Fitting an antibody to a bacterial YCII-related domain-containing protein

This site poses a mixed chemical problem: aspartates and glutamates, which are costly to strip of water, lie alongside nonpolar side chains and glycine-rich strands. The target is a bacterial YCII-related domain-containing protein, and the binder is an antibody Fv.

Target sequence: MRQYLISFPSEAMDITDDELPAVADAAYAWVQEAAAAGVLLFTGGIDEDVAVVTVAGDGTVTDGASFPQSQDLNGGYAVIEVETRDEAVEWARKVAVACRCSQELRVFQDSPRVAELLPHLPR

Starting design: VH: QVQLVQSGAEVKKPGSSVKVSCKASGGSFDRVTYSWVRQAPGQGLEWMGRISVSHDYTNYAQKFQGRVTITADKSTSTAYMELSSLRSEDTAVYYCARKNPIDLPYASPRYIVVWGQGTAVTVSS VL: DIQMTQSPSSLSASVGDRVTITCRASQSVSRRLSWYQQKPGKAPKLLIYAANKLRSGVPSRFSGSGSGTDFTLTITSLQPEDFATYYCQQSFSSTYTFGQGTKVEIK

Here is the predicted structure of the unmutated complex.
């Protein structure tokens, strides 16, 4: 079992406001299917109406992002746990259809020591 | 469809305070944000501040910091803006606007923005 | 607060003209830039959000472009109902700001 990140930036979902209800319905159907299959650990979208802040180790909070690669991080994110990469690709393909845009698939590092520290999460 | 209805026009003396209300006629979501925007006669739009109801915090434009207070009452779907220490320069139409998220479970939210009709506030000696 | 500067402050145009309005931010606002239309005595109306996304019901002659600090609103064939004042607004920071506005008048 490996944990995969499925994501896309808000700009990739190039749909009209009139298309939104159908896309929302399809996205809910994907969430229901993935949850029923027991593979969905988390899903959500970055709330773009809440400004990003940078938090320093001394507790200082500054408006804005600090890193060029994440300055406008946005969009949709889902974490799934499946046995094989082919399974993960198929789940990503289904949500690409539902959202009418391509999805990026990444895999989290396997960390047995972290799993031991979080014994209440699925393994 | 959400409609925003604001309180009626007011005439105020310098040094006093005004509190404008903005009532939503429709369903309310936890993720709504109210903004207040004013427009002096013949001038442009000036953003004053907002309240994010779901995150229970406010942000004010630097110009109004210390004079403006924005609040919301979820039970009545009503937002309020209070401006203190009024001056003649505060004569303006005051608008409320509400962002209503469109439910989209796997994506950043999209928003519908609805505006109130405006409240004229006149500050004169 | 992030400063938003529109150009021009006003313009005169004829029906059918192509109109271009620019908006410049004092620092990057990424793509979190909206365009509003306002007619006298009325509340502003959202035309474009996220720099280039057209609001439902807004005619396709309106378009937006840009990211970071430089943004453009374009009307490809000006219609009589388009004579209004246009404002950009950034929503990247916790404190939003409007540009000073651009008045589009009939020639």
């Amino acid at each position: 079992m490996r944990q995969y990140l499925i994501s896309f930036p808000s700009e990739a979902m190039d749909i009209t406001d009139d298309e939104l209800p159908a896309v929302a319905d399809a996205a809910y159907a994907w969430v229901q299917e993935a949850a029923a299959a027991g593979v969905l650990l988390f899903t959500g979208g970055i709330d773009e109406d809440v400004a990003v802040v940078t938090v320093a180790g001394d507790g200082t909070v500054t408006d804005g992002a600090s890193f060029p690669q994440s300055q406008d991080l946005n969009g949709g994110y889902a974490v799934i746990e499946v046995e094989t990469r082919d399974e993960a690709v198929e789940w990503a393909r289904k949500v690409a259809v539902a959202c009418r845009c391509s999805q990026e698939l990444r895999v989290f590092q396997d960390s047995p020591r972290v799993a031991e520290l979080l014994p209440h999460l699925p393994r | 469809q959400v409609q925003l209805v604001q309180s009626g026009a007011e005439v105020k003396k310098p040094g006093s305070s005004v509190k404008v209300s903005c009532k939503a006629s429709g369903g309310s979501f936890d993720r709504v944000t109210y903004s207040w925007v004013r427009q002096a006669p013949g001038q442009g739009l000036e953003w004053m501040g907002r309240i994010s109801v779901s995150h229970d915090y406010t942000n004010y434009a630097q110009k109004f910091q210390g004079r403006v207070t924005i609040t919301a009452d979820k039970s009545t779907s009503t937002a309020y803006m209070e401006l203190s220490s009024l001056r003649s320069e505060d004569t303006a139409v005051y608008y409320c606007a509400r962002k209503n998220p469109i439910d989209l479970p796997y994506a950043s939210p999209r928003y519908i923005v609805v505006w109130g009709q405006g409240t004229a506030v006149t500050v004169s000696s | 607060d992030i400063q938003m500067t529109q150009s021009p402050s006003s313009l005169s145009a004829s029906v059918g003209d192509r109109v271009t309005i620019t908006c410049r931010a004092s620092q990057s606002v990424s793509r979190r830039l909206s365009w509003y239309q306002q007619k006298p005595g009325k509340a502003p109306k959202l035309l474009i959000y996220a720099a280039n996304k057209l609001r439902s019901g807004v005619p396709s002659r309106f378009s937006g472009s840009g990211s970071g600090t430089d943004f453009t609103l374009t009307i490809t064939s000006l219609q009589p109902e388009d004579f209004a004042t246009y404002y950009c607004q950034q929503s990247f920071s916790s404190t939003y700001t409007f540009g000073q506005g651009t008045k589009v008048e009939i020639k």

All structures and binding effects here are computed predictions, not experimental findings. Numbering is sequential along each chain, and heavy-chain and light-chain residues belong to the binder. Each trial makes one or more swaps in the template, meaning the best design so far.

Trial 1. Problem: How does heavy-chain Tyr106Glu compare with the template? Solution: It is predicted to underperform, so the template stays. The tyrosine, in the CDR-H3 loop, hydrogen-bonds to target Gln103 and the Ile6 backbone while resting against Phe8, Val95, Cys99 and their neighbours. The glutamate version cannot be placed reliably. A charge is plausibly unwelcome in this largely nonpolar pocket.

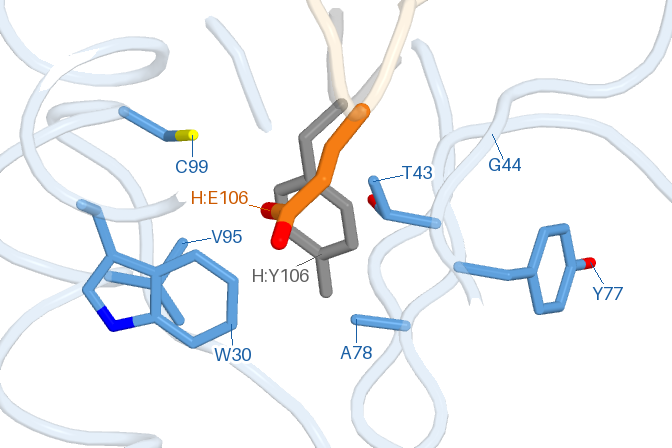
Heavy-chain Tyr106Glu, with the old side chain gray, the new one orange, and target residues including Trp30, Val95 and Cys99 blue. Here and below, any dashes link polar atoms that lie close in one sampled model; the discussion ignores those that don't recur across predictions.

Trial 2. Problem: Does heavy-chain Asp103Ser + light-chain Phe92Leu strengthen binding? Solution: No, predicted binding stays about the same, and neither swap is kept. In CDR-H3, serine gives up the aspartate's hydrogen bond and packing with target Tyr28. In CDR-L3, leucine meets target Asp72, whereas phenylalanine only grazes Ala51 and Gln71. The effects may cancel, or both may be small.

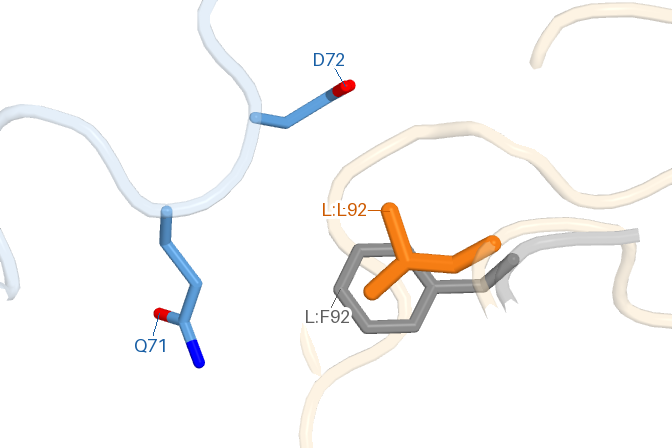
Light-chain Phe92Leu with target Gln71 and Asp72.

Trial 3. Problem: How does heavy-chain Tyr106Gly change binding? Solution: It leaves modelled binding as is, and the template stands. The ring's contacts vanish, but glycine makes a backbone hydrogen bond with target Tyr77, and heavy-chain Ala107 settles against target Phe8. These gains may compensate, or the tyrosine may contribute less than its contacts suggest.

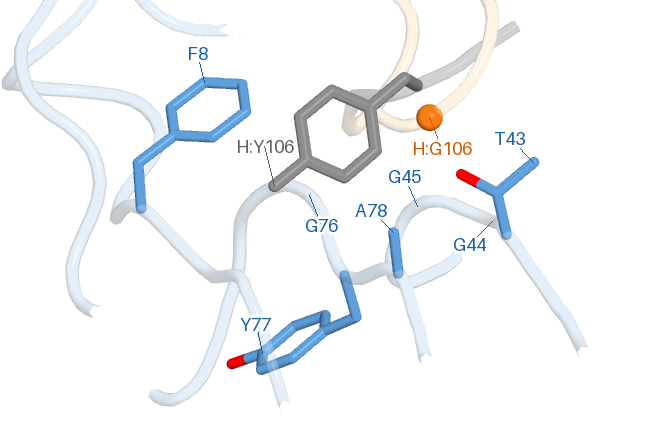
Heavy-chain Tyr106Gly with target Phe8, Gly76 and Tyr77.

Trial 4. Problem: What does heavy-chain Tyr106Phe do to binding? Solution: Nothing notable; predicted binding holds steady, and tyrosine stays. The ring still lies against target Phe8, Val95 and Cys99, but the hydrogen bonds to Ile6 and Gln103 disappear. They apparently bring little net benefit.

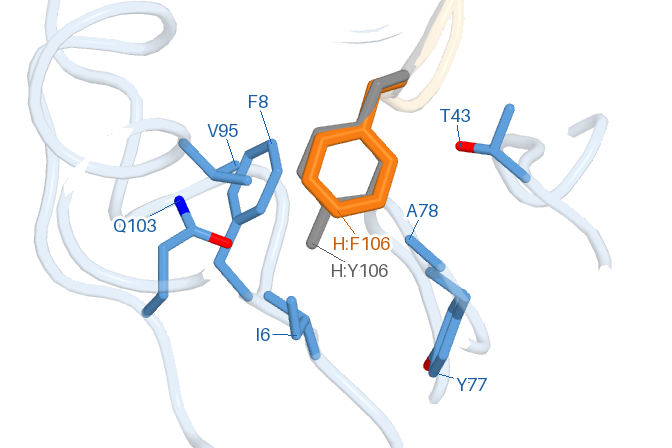
Heavy-chain Tyr106Phe with target Ile6, Phe8, Val95 and Gln103.

Trial 5. Problem: Compared with the template, does heavy-chain Arg50Phe + Ser108Gly improve binding? Solution: No, computed binding declines, and the pair is dropped. In CDR-H2, phenylalanine cannot reproduce the arginine's salt bridge to target Asp49 or its bond to that residue's backbone. In CDR-H3, glycine loses the serine's hydrogen bonds to target Ser10 and the Ile46 and Gly75 backbones. Either swap could be responsible.

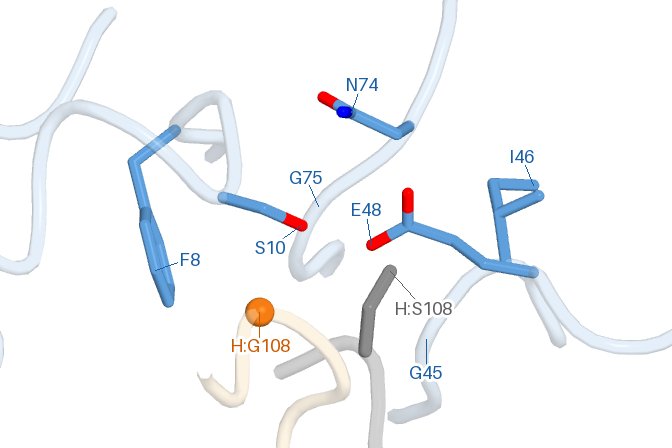
Heavy-chain Ser108Gly with target Ser10, Ile46 and Gly75.

Trial 6. Problem: Would heavy-chain Tyr106Val be a step backward? Solution: No, it is a predicted step forward and becomes the template. Valine trades the tyrosine's contacts for packing against target Trp30 and Thr43. Its heavy-chain neighbours Pro105 and Ala107 now reach target Ala24 and Phe8, respectively. A compact nonpolar side chain may let the loop settle while supplying packing that glycine cannot.

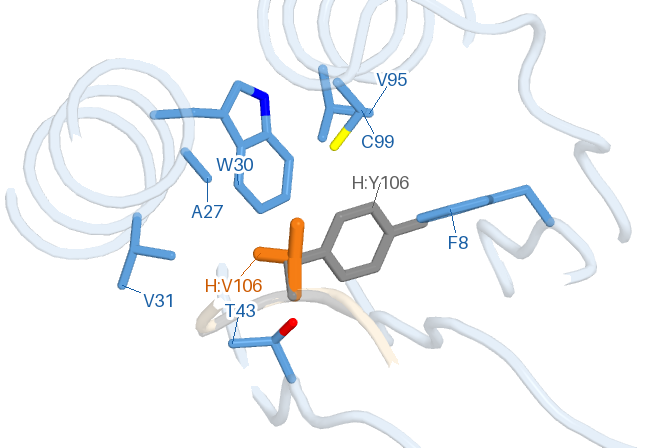
Heavy-chain Tyr106Val with target Phe8, Trp30 and Thr43.

Trial 7. Problem: How does heavy-chain Val106Trp fare against the template? Solution: It is expected to underperform, so valine stays. Tryptophan keeps contact with target Trp30, extends to Phe8, Val95 and Cys99, and hydrogen-bonds to Thr43. However, the neighbours' packing gained with valine disappears, as does the bond from heavy-chain Ser108 to the target Ile46 backbone. Accommodating the large ring may cost the loop more than it returns.

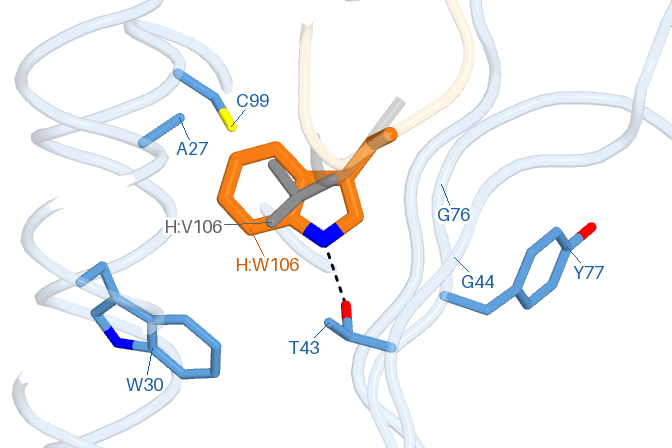
Heavy-chain Val106Trp with target Trp30, Thr43 and Cys99.

Trial 8. Problem: Does heavy-chain Thr33Ala + heavy-chain Ala107Phe + light-chain Phe92Tyr strengthen binding? Solution: No, predicted binding weakens, and the template is unchanged. Alanine removes the threonine's hydrogen bond from CDR-H1 to target Asp49. The new CDR-H3 phenylalanine retains contact with target Phe8 and adds Met13, Val23 and Cys99, while the tyrosine, like its predecessor, only brushes the target. The lost bond or crowding in the loop could be the cause, but no swap is isolated.

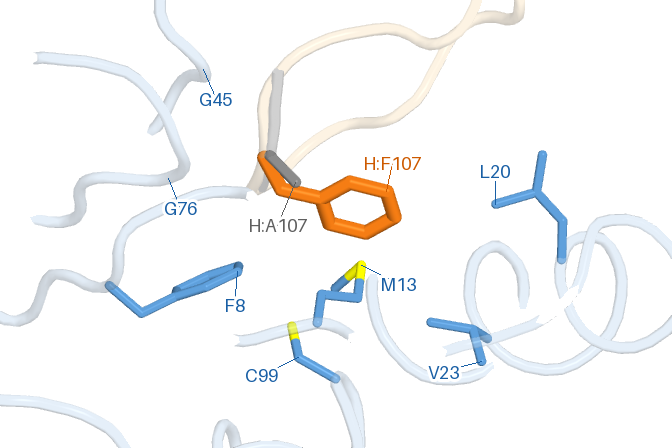
Heavy-chain Ala107Phe with target Phe8, Met13, Val23 and Cys99.

Trial 9. Problem: Briefly, how does heavy-chain Thr33Ala + heavy-chain Val106Trp + light-chain Ser30Arg change binding? Solution: It boosts modelled binding, and all three swaps enter the template. The binder shifts its pose. Tryptophan reaches beyond valine's contacts to target Phe8, Val31, Val95 and Cys99, again bonding to Thr43. Alanine rests against target Asp49 without the threonine's hydrogen bond. In CDR-L1, arginine replaces the serine's hydrogen bond to target Asp72 with a salt bridge. Since tryptophan alone fares worse on the same template, one or both companion swaps appear to make the difference.

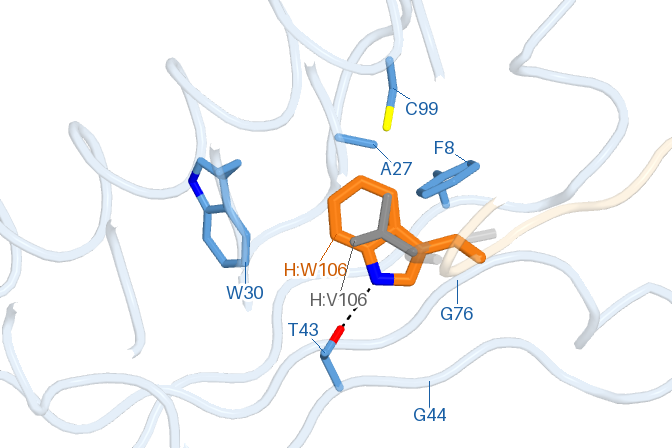
Heavy-chain Val106Trp with target Phe8, Trp30, Thr43 and Cys99.

Trial 10. Problem: What does heavy-chain Leu104Ser + light-chain Phe92Tyr do to binding? Solution: It strengthens predicted binding, and both swaps are carried forward. Serine surrenders the leucine's packing against target Met13, Leu20, Val23 and Ala24, while heavy-chain Pro109, also in CDR-H3, picks up Leu20. Tyrosine hydrogen-bonds to target Asp72, where phenylalanine has no lasting contact. That bond may help, as may a less crowded loop, but the credit cannot be divided.

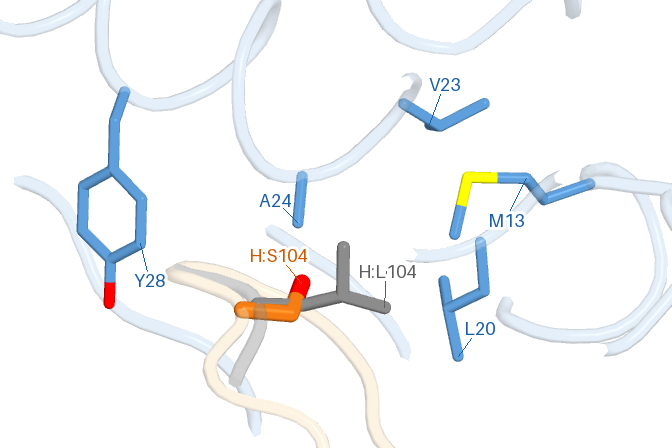
Heavy-chain Leu104Ser with target Met13, Leu20, Val23 and Ala24.

Trial 11. Problem: Relative to the template, does heavy-chain Ala107Pro + Tyr111Met improve binding? Solution: No, computed binding declines, and both swaps are discarded. Proline lies against target Gly45 and Gly75, whereas alanine skims Ser10 and Met13. Further along CDR-H3, methionine loses the tyrosine's hydrogen bond and packing with target Asp17. The backbone bond between heavy-chain Pro105 and target Gly45 also breaks, so lost polar contacts may outweigh the new packing.

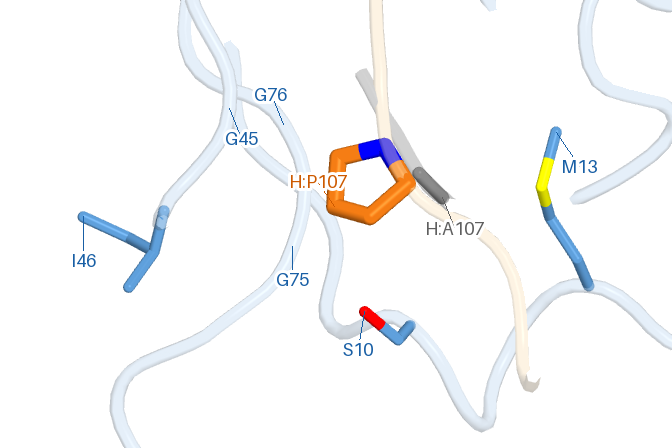
Heavy-chain Ala107Pro with target Ser10, Met13, Gly45 and Gly75.

Trial 12. Problem: Would heavy-chain Ala107Phe be a step backward? Solution: No, it is modelled as a step forward and joins the template. Where alanine hardly reaches the target, phenylalanine covers a nonpolar patch of Met13, Leu20, Val23 and Ala24. Heavy-chain Leu104 occupies this patch until trial 10, so its replacement may have made room. That could explain the contrast with trial 8, although other residues differ there too.

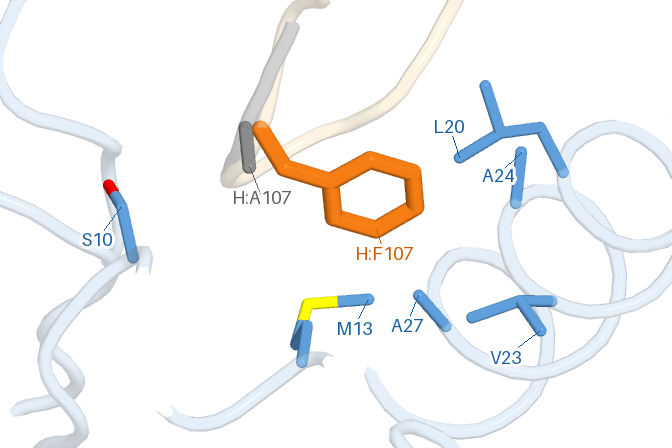
Heavy-chain Ala107Phe with target Met13, Leu20, Val23 and Ala24.

Trial 13. Problem: How does heavy-chain Ala33Leu + Ser104Asp + Arg110Glu compare with the template? Solution: It is predicted to underperform by a wide margin and is dropped. Leucine makes fuller contact with target Asp49 than alanine does, and aspartate, like serine, touches target Ala24. In CDR-H3, glutamate forfeits the arginine's salt bridges to target Glu48 and Asp49 and finds no stable partner. Adding negative charge near an acidic surface is the likeliest cause, though the swaps are not tested separately.

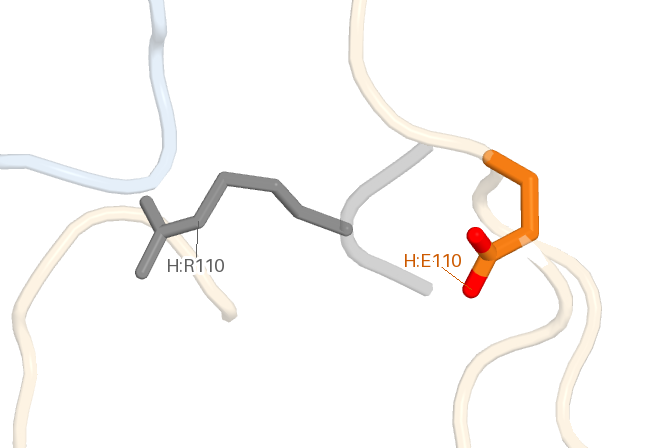
Heavy-chain Arg110Glu, with the old binder laid onto the new pose and no target residue close enough to draw.

Trial 14. Problem: Does heavy-chain Ile102Met + Asp103Tyr strengthen binding? Solution: No, predicted binding gets weaker, and the template stays. In CDR-H3, methionine keeps the isoleucine's contact with target Pro21 but loses Leu20, and tyrosine lacks the aspartate's hydrogen bond to target Tyr28. Heavy-chain Phe107 also loses contact with target Val23 and Ala24, suggesting a poorer fit along this helix.

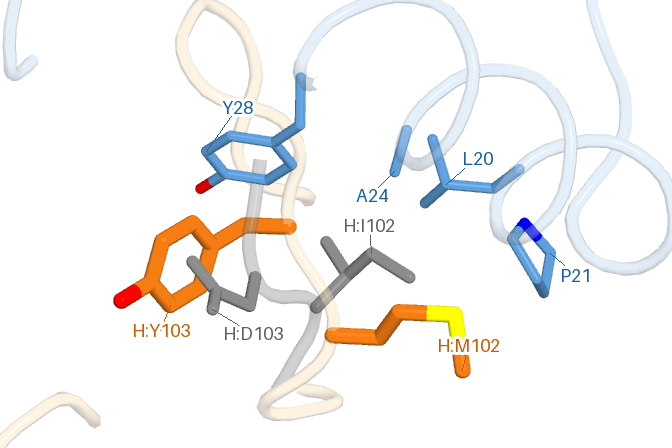
Heavy-chain Ile102Met + Asp103Tyr with target Leu20, Pro21, Ala24 and Tyr28.

The best design overall comes from trial 12 and carries heavy-chain Thr33Ala + Leu104Ser + Tyr106Trp + Ala107Phe and light-chain Ser30Arg + Phe92Tyr. It is predicted to bind far better than the starting design, with a confidently modelled interface.

Final design: VH: QVQLVQSGAEVKKPGSSVKVSCKASGGSFDRVAYSWVRQAPGQGLEWMGRISVSHDYTNYAQKFQGRVTITADKSTSTAYMELSSLRSEDTAVYYCARKNPIDSPWFSPRYIVVWGQGTAVTVSS VL: DIQMTQSPSSLSASVGDRVTITCRASQSVRRRLSWYQQKPGKAPKLLIYAANKLRSGVPSRFSGSGSGTDFTLTITSLQPEDFATYYCQQSYSSTYTFGQGTKVEIK

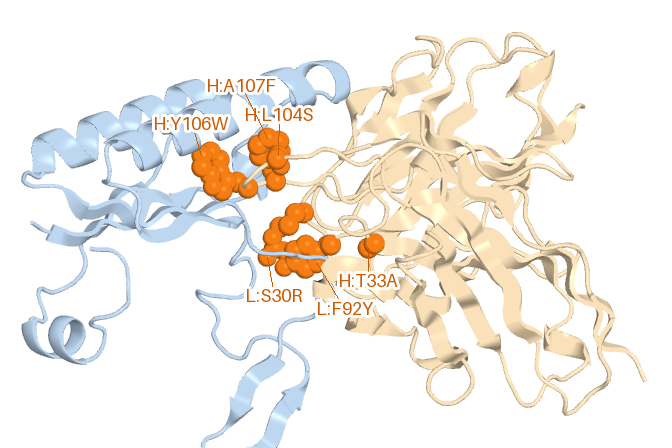
The whole final complex, with the target pale blue, the binder pale orange, and side chains that differ from the start as orange spheres.

For this target, the predictions favor a nonpolar CDR-H3 tip surrounded by positive charges and hydrogen-bonding groups. Heavy-chain position 106 suits valine in the starting context, or tryptophan when accompanied by heavy-chain Ala33 and light-chain Arg30. With a small serine at heavy-chain 104, phenylalanine at 107 is favored for the patch around target Met13 and Leu20. Heavy-chain Ile102, Asp103 and Pro105 line the adjoining target helix, with the aspartate bonding to Tyr28.

Around that tip, the favored design meets target Glu48 and Asp49 with heavy-chain Arg50, Lys99 and Arg110 and light-chain Arg32. Light-chain Arg30 and Tyr92 engage target Asp72, and heavy-chain Tyr111 bonds to target Asp17. The predictions disfavor glutamate at heavy-chain 106, combinations that strip the target's acidic residues of their partners or reverse a facing charge, and bulk that gains contacts at the expense of the surrounding loop.